# A nanobody against a Cenarchaeum symbiosum protein

The target is the pyridoxamine 5'-phosphate oxidase N-terminal domain-containing protein from Cenarchaeum symbiosum. Its site combines helices, strands and loops, and the binder is a 119-residue nanobody.

Target sequence: MEEPKPFPKQDRDEFLKKQKLLRLATTCPDGTPHVVPVWYEYANGKINIGTNTGTQKARNVKSCPRAGFCVDEGVDAPGVTAVAGSGSANVILDSNVVRNIENSILSRYPMTNTSTGEILDLTDCIIEITPDKYYSW

Starting nanobody: EVQLQESGGGLVQAGGSLRLSCAASGRITSDMPIGWFRQAPGKEREFVAEIYLDGDSTYYADSVKGRFTISRDNAKNTVYLQMNSLKPEDTAVYYCAALTFAPGYNIYWGQGTQVTVSS

Backbone model:
């Protein structure tokens, strides 16, 4: 199989804006990879993820401020079905910033069993990824 | 699924103490916080405190910091809220809750337990 290569920045950015699930990779202090699916928003060249400071993913970013990501459309052929990459990561704690970004994230998703306000009360941080390496296929 | 059962509510005088319990059953994961919300009559439900199942990570609303303590007993899958220096403003129905920070953002709610603080 041919090695994947990045497609043009404009197409990559549109794919990241459109998709709904991101697989987030972070590194535990002992080097163990931690991989989970997350809701996210791609805006201003950054990936934003709302979560809680007590979660493993948030603690991992605090101790190792790098993250990997993968966004895909499942198993399709032919054509590009995924954008993956890595970048620097930080944890945003300012409550007004967190609330504003999480509201923007949640606006991309239907709510079925829980009010936005209740989720916002449990969301106390944003993981912000600044991608610096991409590849796609 | 996760099931949550609260207990320990009741009537208490201002300045008194009360301990709430939340027994959890079902599939509990280490990345699933269990915590407490409360709802006073005519008000929206508000966050009180939470603890993660994998350890000592605890978080509190500003209005209860220093007065309330959340803890857990891993052997019993039970989370406790110790409420000290209670005020009439703490009067509410207290709900145990568990949240997944996974796609879909499911919150599992208990049925609630009444706490009434009289002056």
């Amino acid at each position: 199989m041919e090695e994947p290569k990045p497609f043009p920045k404009q197409d990559r950015d549109e794919f990241l804006k459109k998709q709904k699930l991101l697989r987030l990779a972070t590194t535990c202090p002992d080097g163990t990879p931690h991989v989970v699916p997350v809701w996210y928003e791609y805006a201003n060249g950054k990936i934003n993820i709302g979560t809680n400071t007590g979660t493993q993913k948030a603690r991992n970013v605090k101790s190792c401020p790098r993250a990997g990501f993968c966004v895909d459309e499942g198993v399709d052929a032919p054509g590009v079905t995924a954008v993956a990459g890595s970048g620097s990561a930080n944890v945003i704690l300012d409550s007004n910033v967190v609330r504003n970004i999480e509201n923007s994230i949640l606006s991309r998703y239907p709510m079925t069993n829980t009010s936005t306000g209740e989720i916002l009360d449990l969301t106390d941080c944003i993981i912000e990824i600044t991608p610096d390496k991409y590849y796609s296929w | 699924e996760v099931q949550l059962q609260e207990s320990g509510g009741g009537l208490v005088q201002a300045g008194g103490s009360l301990r709430l319990s939340c027994a959890a059953s079902g599939r509990i994961t280490s990345d699933m916080p269990i915590g407490w919300f409360r709802q006073a009559p005519g008000k929206e439900r508000e966050f009180v405190a939470e603890i993660y199942l994998d350890g000592d990570s605890t978080y509190y609303a500003d209005s209860v910091k220093g007065r309330f303590t959340i803890s857990r007993d891993n052997a019993k899958n039970t989370v406790y809220l110790q409420m000290n220096s209670l005020k009439p403003e703490d009067t509410a129905v207290y709900y145990c809750a568990a949240l997944t920070f996974a796609p879909g953002y499911n919150i599992y709610w208990g049925q609630g337990t009444q706490v009434t603080v009289s002056s």

All structures and binding outcomes here are computed, not measured. Numbering is sequential along each chain and follows no antibody scheme. Residues belong to the binder unless identified as the target's. Each candidate is made from, and compared with, the current lead, initially the starting nanobody.

## The three binding loops

Does F101P, in CDR3, make this nanobody a better binder?

Result: No, it is predicted to be a worse one. Phe101 rests against target Thr51, Asn52, Leu122 and Thr123, whereas the proline variant has no reliable modelled placement. Losing the aromatic ring or restricting the backbone could be responsible.

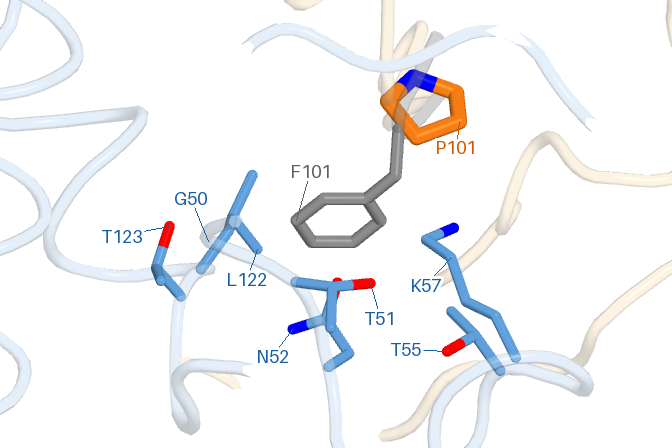
F101P is shown near target Thr51, Asn52, Leu122 and Thr123, with the old side chain gray, the new one orange and target residues blue. Each close-up shows one of several predicted models, with close polar atoms joined by dashes; the discussion ignores those that don't recur across predictions.

Where does D31E+Y52F+F101Y, spanning all three loops, belong: stronger binder, weaker binder, or no change?

Result: A much stronger binder in the prediction, and it becomes the current lead. Glu31 only grazes the target, giving up Asp31's salt bridge to target Lys57. Phe52 keeps its packing but loses a hydrogen bond to target Asn52. Tyr101 exchanges target Thr123 for Thr55, and its backbone hydrogen-bonds to target Lys57. Elsewhere, Tyr105 gains a hydrogen bond to target Glu102. No single change can take the credit.

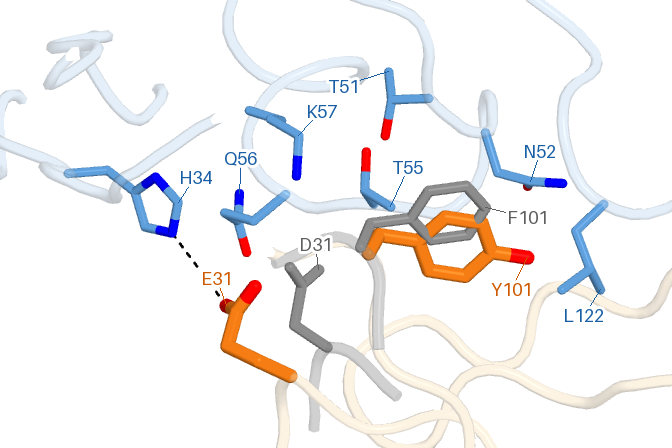
F101Y and D31E are shown with target His34, Asn52, Thr55, Gln56, Lys57 and Leu122.

What does E31D+D56G+N106Y, again one change per loop, do to binding?

Result: It greatly weakens predicted binding. In the current lead, Glu31 and Asn106 only brush the target, and Asp56 makes no lasting contact. The candidate cannot be placed with confidence, which those sparse contacts do not explain.

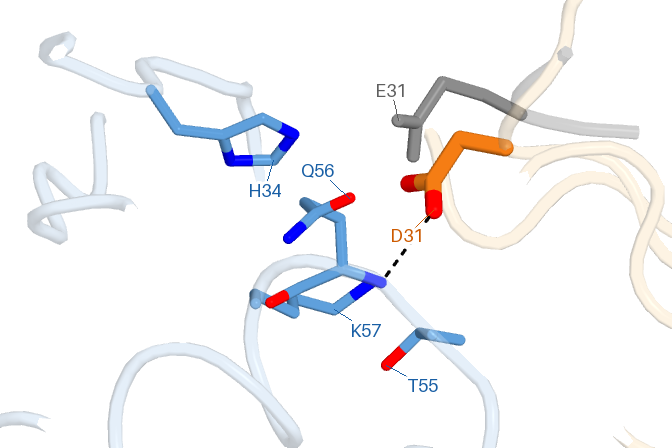
E31D is shown beside target His34, Thr55, Gln56 and Lys57.

Is E31S, in CDR1, an improvement over the current lead?

Result: No, it is predicted to be a large step backward, with no dependable binding arrangement. Glu31 merely skims target His34 and Gln56, so its direct contacts do not account for the loss.

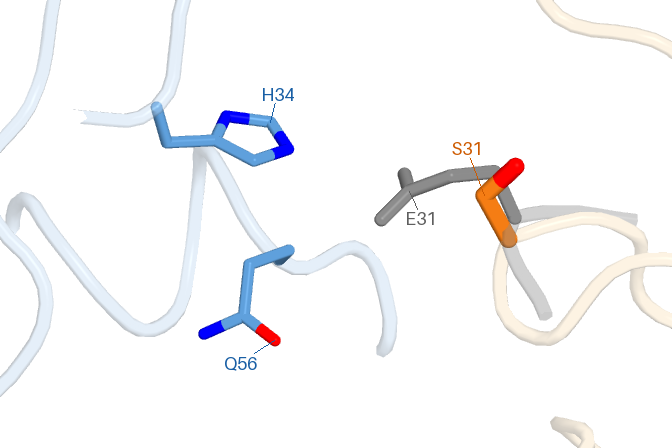
The E31S variant is laid onto the earlier design's pose, beside target His34 and Gln56.

## CDR2 and CDR3

How does G55S, in CDR2, compare with the current lead?

Result: It is expected to outperform the lead, and is carried forward. Gly55 has no stable contact, while Ser55 just reaches target Arg59. More happens in CDR3: Ala102 meets target Val36, Pro103 trades packing on target Trp39 for a hydrogen bond between their backbones, and Tyr105 bonds to the backbone of target Thr51. Serine, being less flexible than glycine, may subtly alter how the nanobody sits.

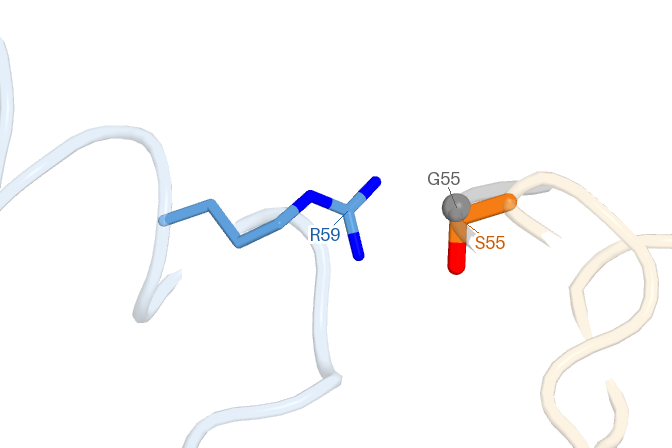
G55S is shown next to target Arg59.

What is the expected binding outcome of L99K+P103L+I107T, all in CDR3?

Result: Likely severely impaired, with no trustworthy placement. Leu99 and Ile107 both lie against target Leu122, and Pro103 covers target Leu21, Pro37 and Val38. Charged lysine and polar threonine may suit that leucine poorly, although the three changes cannot be separated.

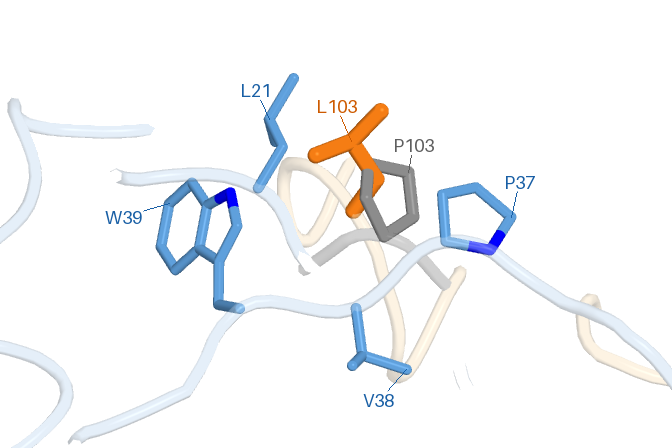
P103L is shown with target Leu21, Pro37, Val38 and Trp39.

Does Y101H make the nanobody a better binder?

Result: No, a worse one by prediction. His101 still contacts target Asn52, Thr55 and Leu122, but its backbone no longer bonds to target Lys57. The CDR3 contacts gained with G55S also disappear, though Glu31 gains a hydrogen bond to target His34. The smaller, more polar ring may support the loop less well.

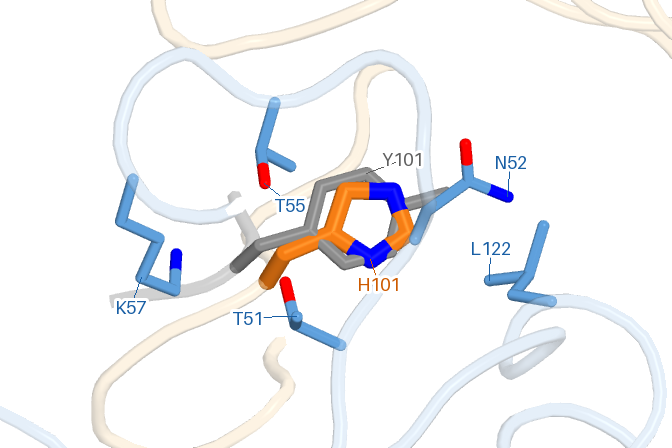
Y101H is shown among target Asn52, Thr55, Lys57 and Leu122.

Which describes F52L, in CDR2: stronger binder, weaker binder, or no change?

Result: A far weaker binder, as modelled. Phe52 lies against the target loop bearing Asn52, Gly54 and Thr55, and with leucine no convincing complex emerges. Both side chains are hydrophobic, so this loop probably needs the broad, flat face of a ring.

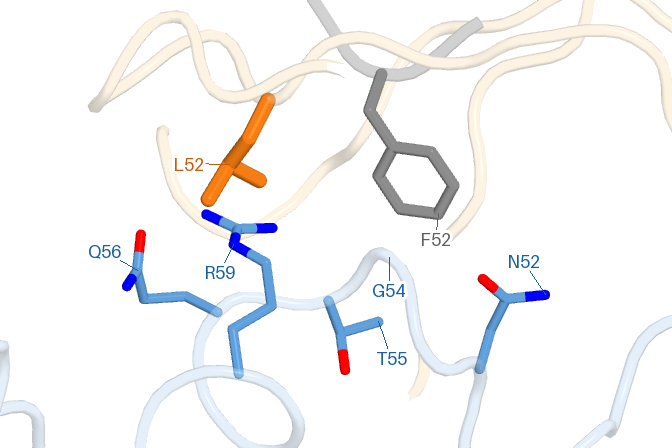
F52L is shown against target Asn52, Gly54 and Thr55.

## Around the CDR3 tip

What does P103M do to binding?

Result: Nothing notable; predicted binding holds steady, and the lead keeps proline. Methionine retains contact with target Leu21 and Pro37 but not Val38, and the backbone hydrogen bond moves from target Trp39 to Pro37. This nonpolar patch seems to accept more than one hydrophobic shape.

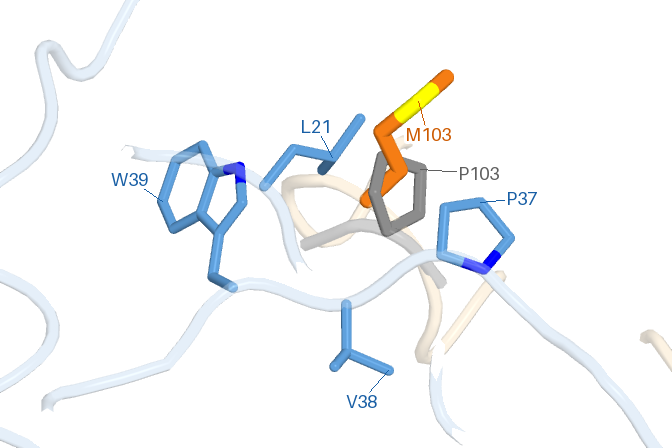
P103M is shown beside target Leu21, Pro37, Val38 and Trp39.

Is A102G+Y105V+I107P an improvement over the current lead?

Result: No, it is a predicted step backward. Val105 still touches target Ile119 and Leu122, but cannot reproduce tyrosine's hydrogen bonds to target Gly50, Thr51, Glu102 and Thr123. Gly102 loses target Val36, and Pro107 loses target Leu122. The missing hydrogen bonds are a plausible cause, though not an isolated one.

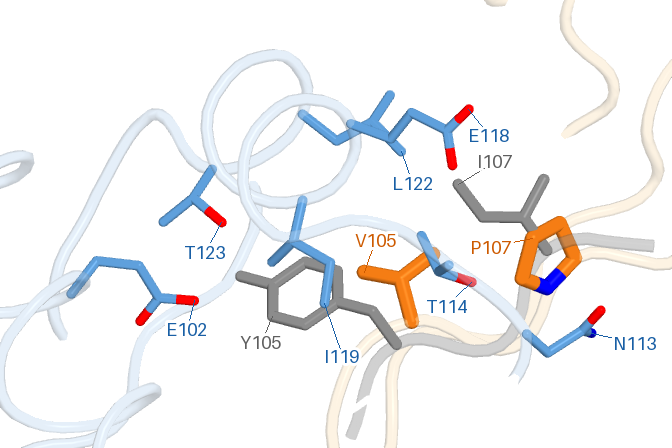
Y105V and I107P are shown with target Glu102, Thr114, Ile119, Leu122 and Thr123.

How does S57N+L99I+A102G fare against the current lead?

Result: It is predicted to outperform the lead, and replaces it. Position 57, in CDR2, has no persistent contact before or after. Ile99 meets target Leu122 as leucine does, and Gly102 trades packing on target Val36 for a light touch on Pro37. Nearby, Tyr105 gains a backbone hydrogen bond to target Thr114 but loses its bond to target Glu102, and Pro103 returns to packing against target Trp39. These exchanges do not clearly explain the gain.

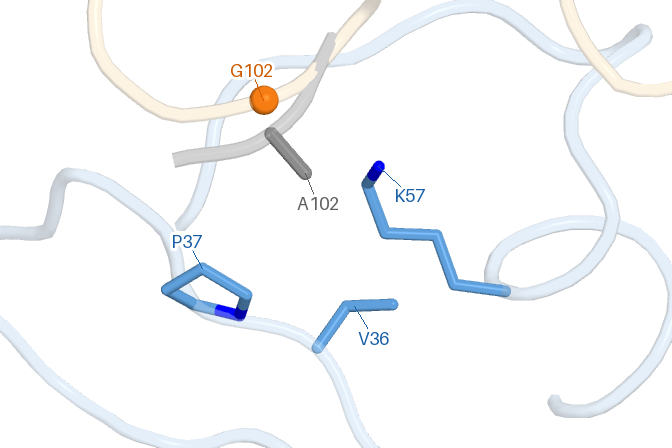
A102G is shown near target Val36, Pro37 and Lys57.

## The center and rim of the interface

What binding outcome is expected from F52L+Y59V+Y101E?

Result: Likely greatly impaired, and the nanobody shifts on the target. Leu52 and Val59 lose hold of the target loop from Asn52 to Thr55, including Tyr59's hydrogen bonds to target Thr53 and Gly54. Glu101 leaves target Leu122 and forms a salt bridge with target Lys57, which apparently cannot make up for the lost aromatic contacts.

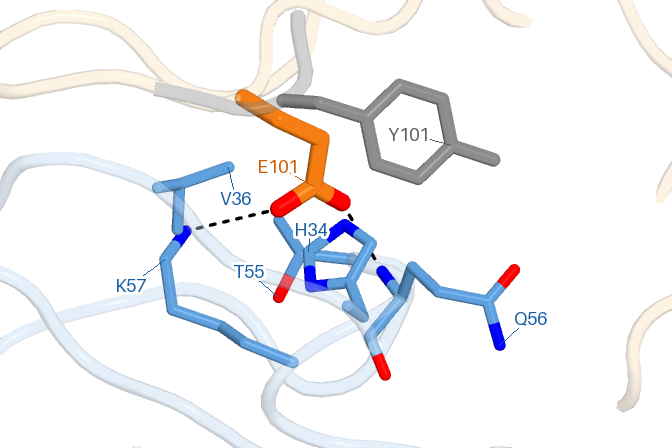
Y101E is shown near target His34, Thr55, Gln56 and Lys57, with the old binder laid onto the new pose.

Does T29N+L53S+N106T, one change in each loop, make a better binder?

Result: No, it is predicted to be no different, and the lead stays. Positions 29 and 53 make no lasting contact in either design, while position 106 only grazes target Thr114 in both.

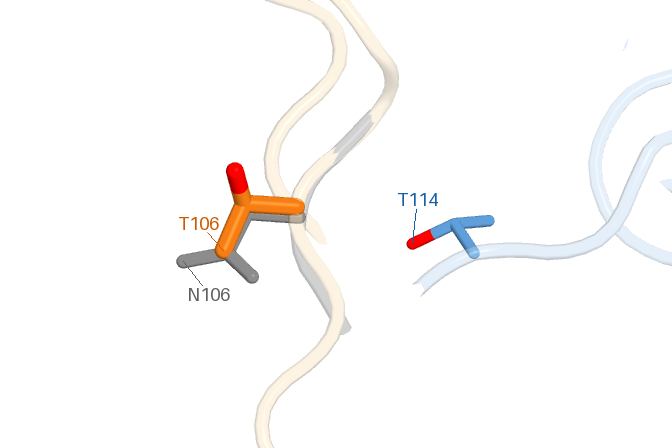
N106T is shown beside target Thr114.

Where does Y101T fall: stronger binder, weaker binder, or no change?

Result: A weaker binder in the prediction. Thr101 keeps its contact with target Thr55 and its backbone bond to target Lys57, but no longer reaches target Asn52 or Leu122. Tyr105 also loses its bonds to the backbone of target Gly50 and Thr51. This suggests that a large ring at 101 both bridges the site and helps position CDR3.

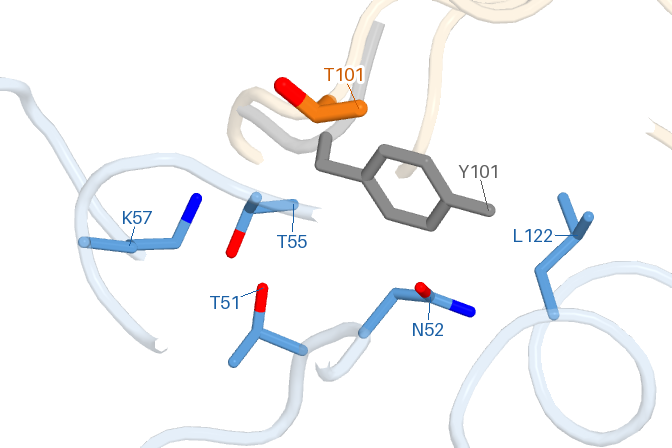
Y101T is shown among target Asn52, Thr55, Lys57 and Leu122.

What does E31F+G102S+Y105Q do to binding?

Result: It weakens modelled binding. Phe31 finds no stable partner, while Ser102 adds a hydrogen bond to the backbone of target Pro37. Gln105 preserves bonds to target Gly50 and Thr123 and adds one to target Glu102, but loses target Thr51 and Leu122. Pro103 also loses much of its packing. The new polar contacts may not repay the lost hydrophobic ones, though no single change can be blamed.

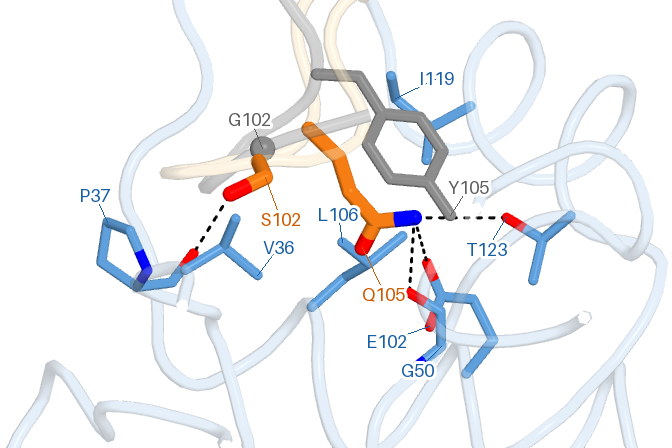
Y105Q and G102S are shown with target Val36, Pro37, Gly50, Glu102, Ile119 and Thr123.

Is F52R+Y59Q+G104S an improvement over the current lead?

Result: No, the prediction is a large step backward. Arg52 only skims target Gly54, and Gln59 bonds to target Asn52 and Asp124 instead of Thr53 and Gly54. Position 104 remains in light contact. The Glu50 hydrogen bond to target Asn52 and the Asp54 salt bridge to target Arg59 both vanish. Flexible polar side chains may be poor substitutes for the CDR2 rings, although G104S could contribute.

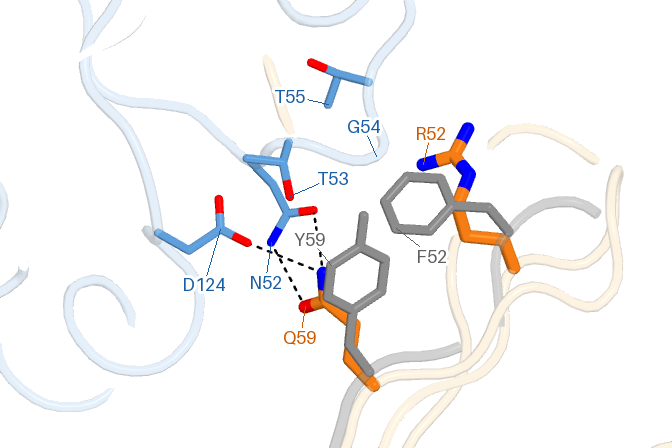
Y59Q and F52R are shown with target Asn52, Thr53, Gly54, Thr55 and Asp124.

How does N106T alone compare with the current lead?

Result: It is expected to match the lead, and is not kept. Both small polar side chains just brush target Thr114, so there appears to be little to gain or lose.

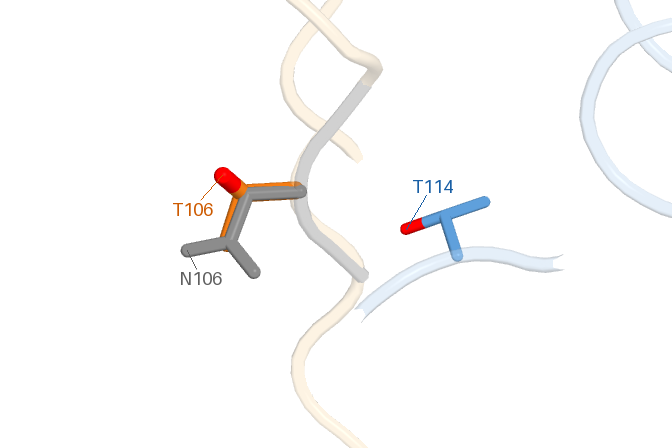
The single change N106T is shown near target Thr114.

What is the expected binding outcome of D56G alone, in CDR2?

Result: Likely comparable, and the lead is unchanged. Neither residue holds a contact with the target. This suggests that the loss with E31D+D56G+N106Y involves its other changes, though that candidate comes from an earlier lead.

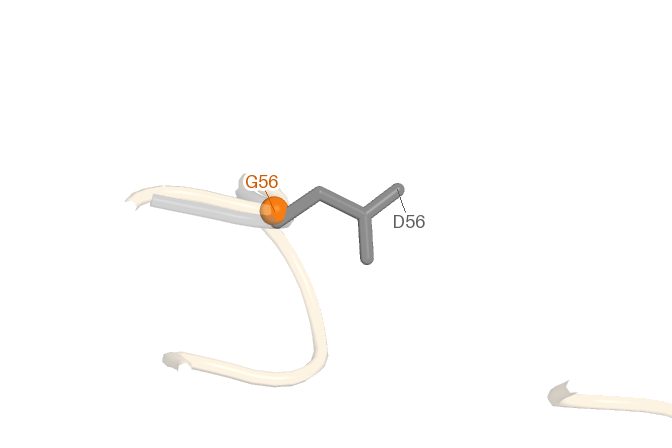
D56G is shown with no target residue close enough to draw.

## The whole interface

The best design carries D31E+Y52F+G55S+S57N+L99I+F101Y+A102G. It is predicted to bind far better than the starting nanobody, and its interface is modelled with confidence.

Final nanobody: EVQLQESGGGLVQAGGSLRLSCAASGRITSEMPIGWFRQAPGKEREFVAEIFLDSDNTYYADSVKGRFTISRDNAKNTVYLQMNSLKPEDTAVYYCAAITYGPGYNIYWGQGTQVTVSS

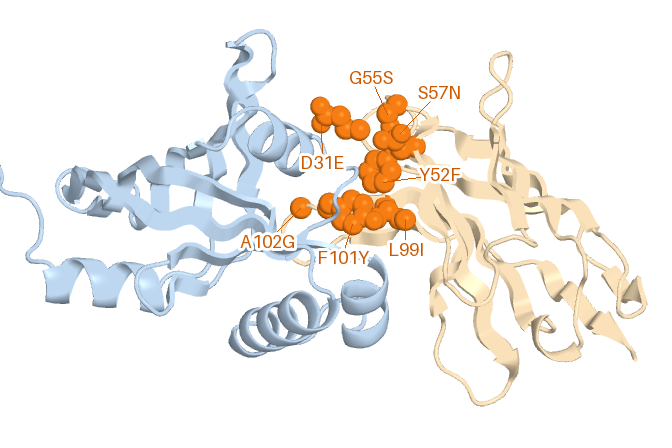
The final complex is shown with the target pale blue, the binder pale orange and side chains that differ from the start as orange spheres.

The predictions favor aromatic side chains around the target loop from Asn52 to Thr55: Phe52 for packing, Tyr59 for packing and hydrogen bonds, and Tyr101 to bridge across to target Leu122. They also favor Tyr105, which combines hydrophobic contact with bonds to the target backbone. Single changes show that positions 52 and 101 matter, while the evidence for 59 and 105 comes only from combinations.

Nonpolar side chains appear to suit position 99, against target Leu122, and position 103, where proline and methionine perform alike. Serine is favored over glycine at 55, and glutamate over serine at 31, despite their sparse contacts. Residues never varied complete the modelled interface: framework Phe37, Phe47 and Trp109 cover the target helix from Glu118 to Leu122, while Arg45 and Asp54 pair with target Glu118 and Arg59.

The predictions offer no reward for T29N, L53S, D56G or N106T. They argue against shrinking the rings at 52 and 101, even when hydrophobicity or a hydrogen bond survives, and against trading aromatic packing for new polar or charged contacts.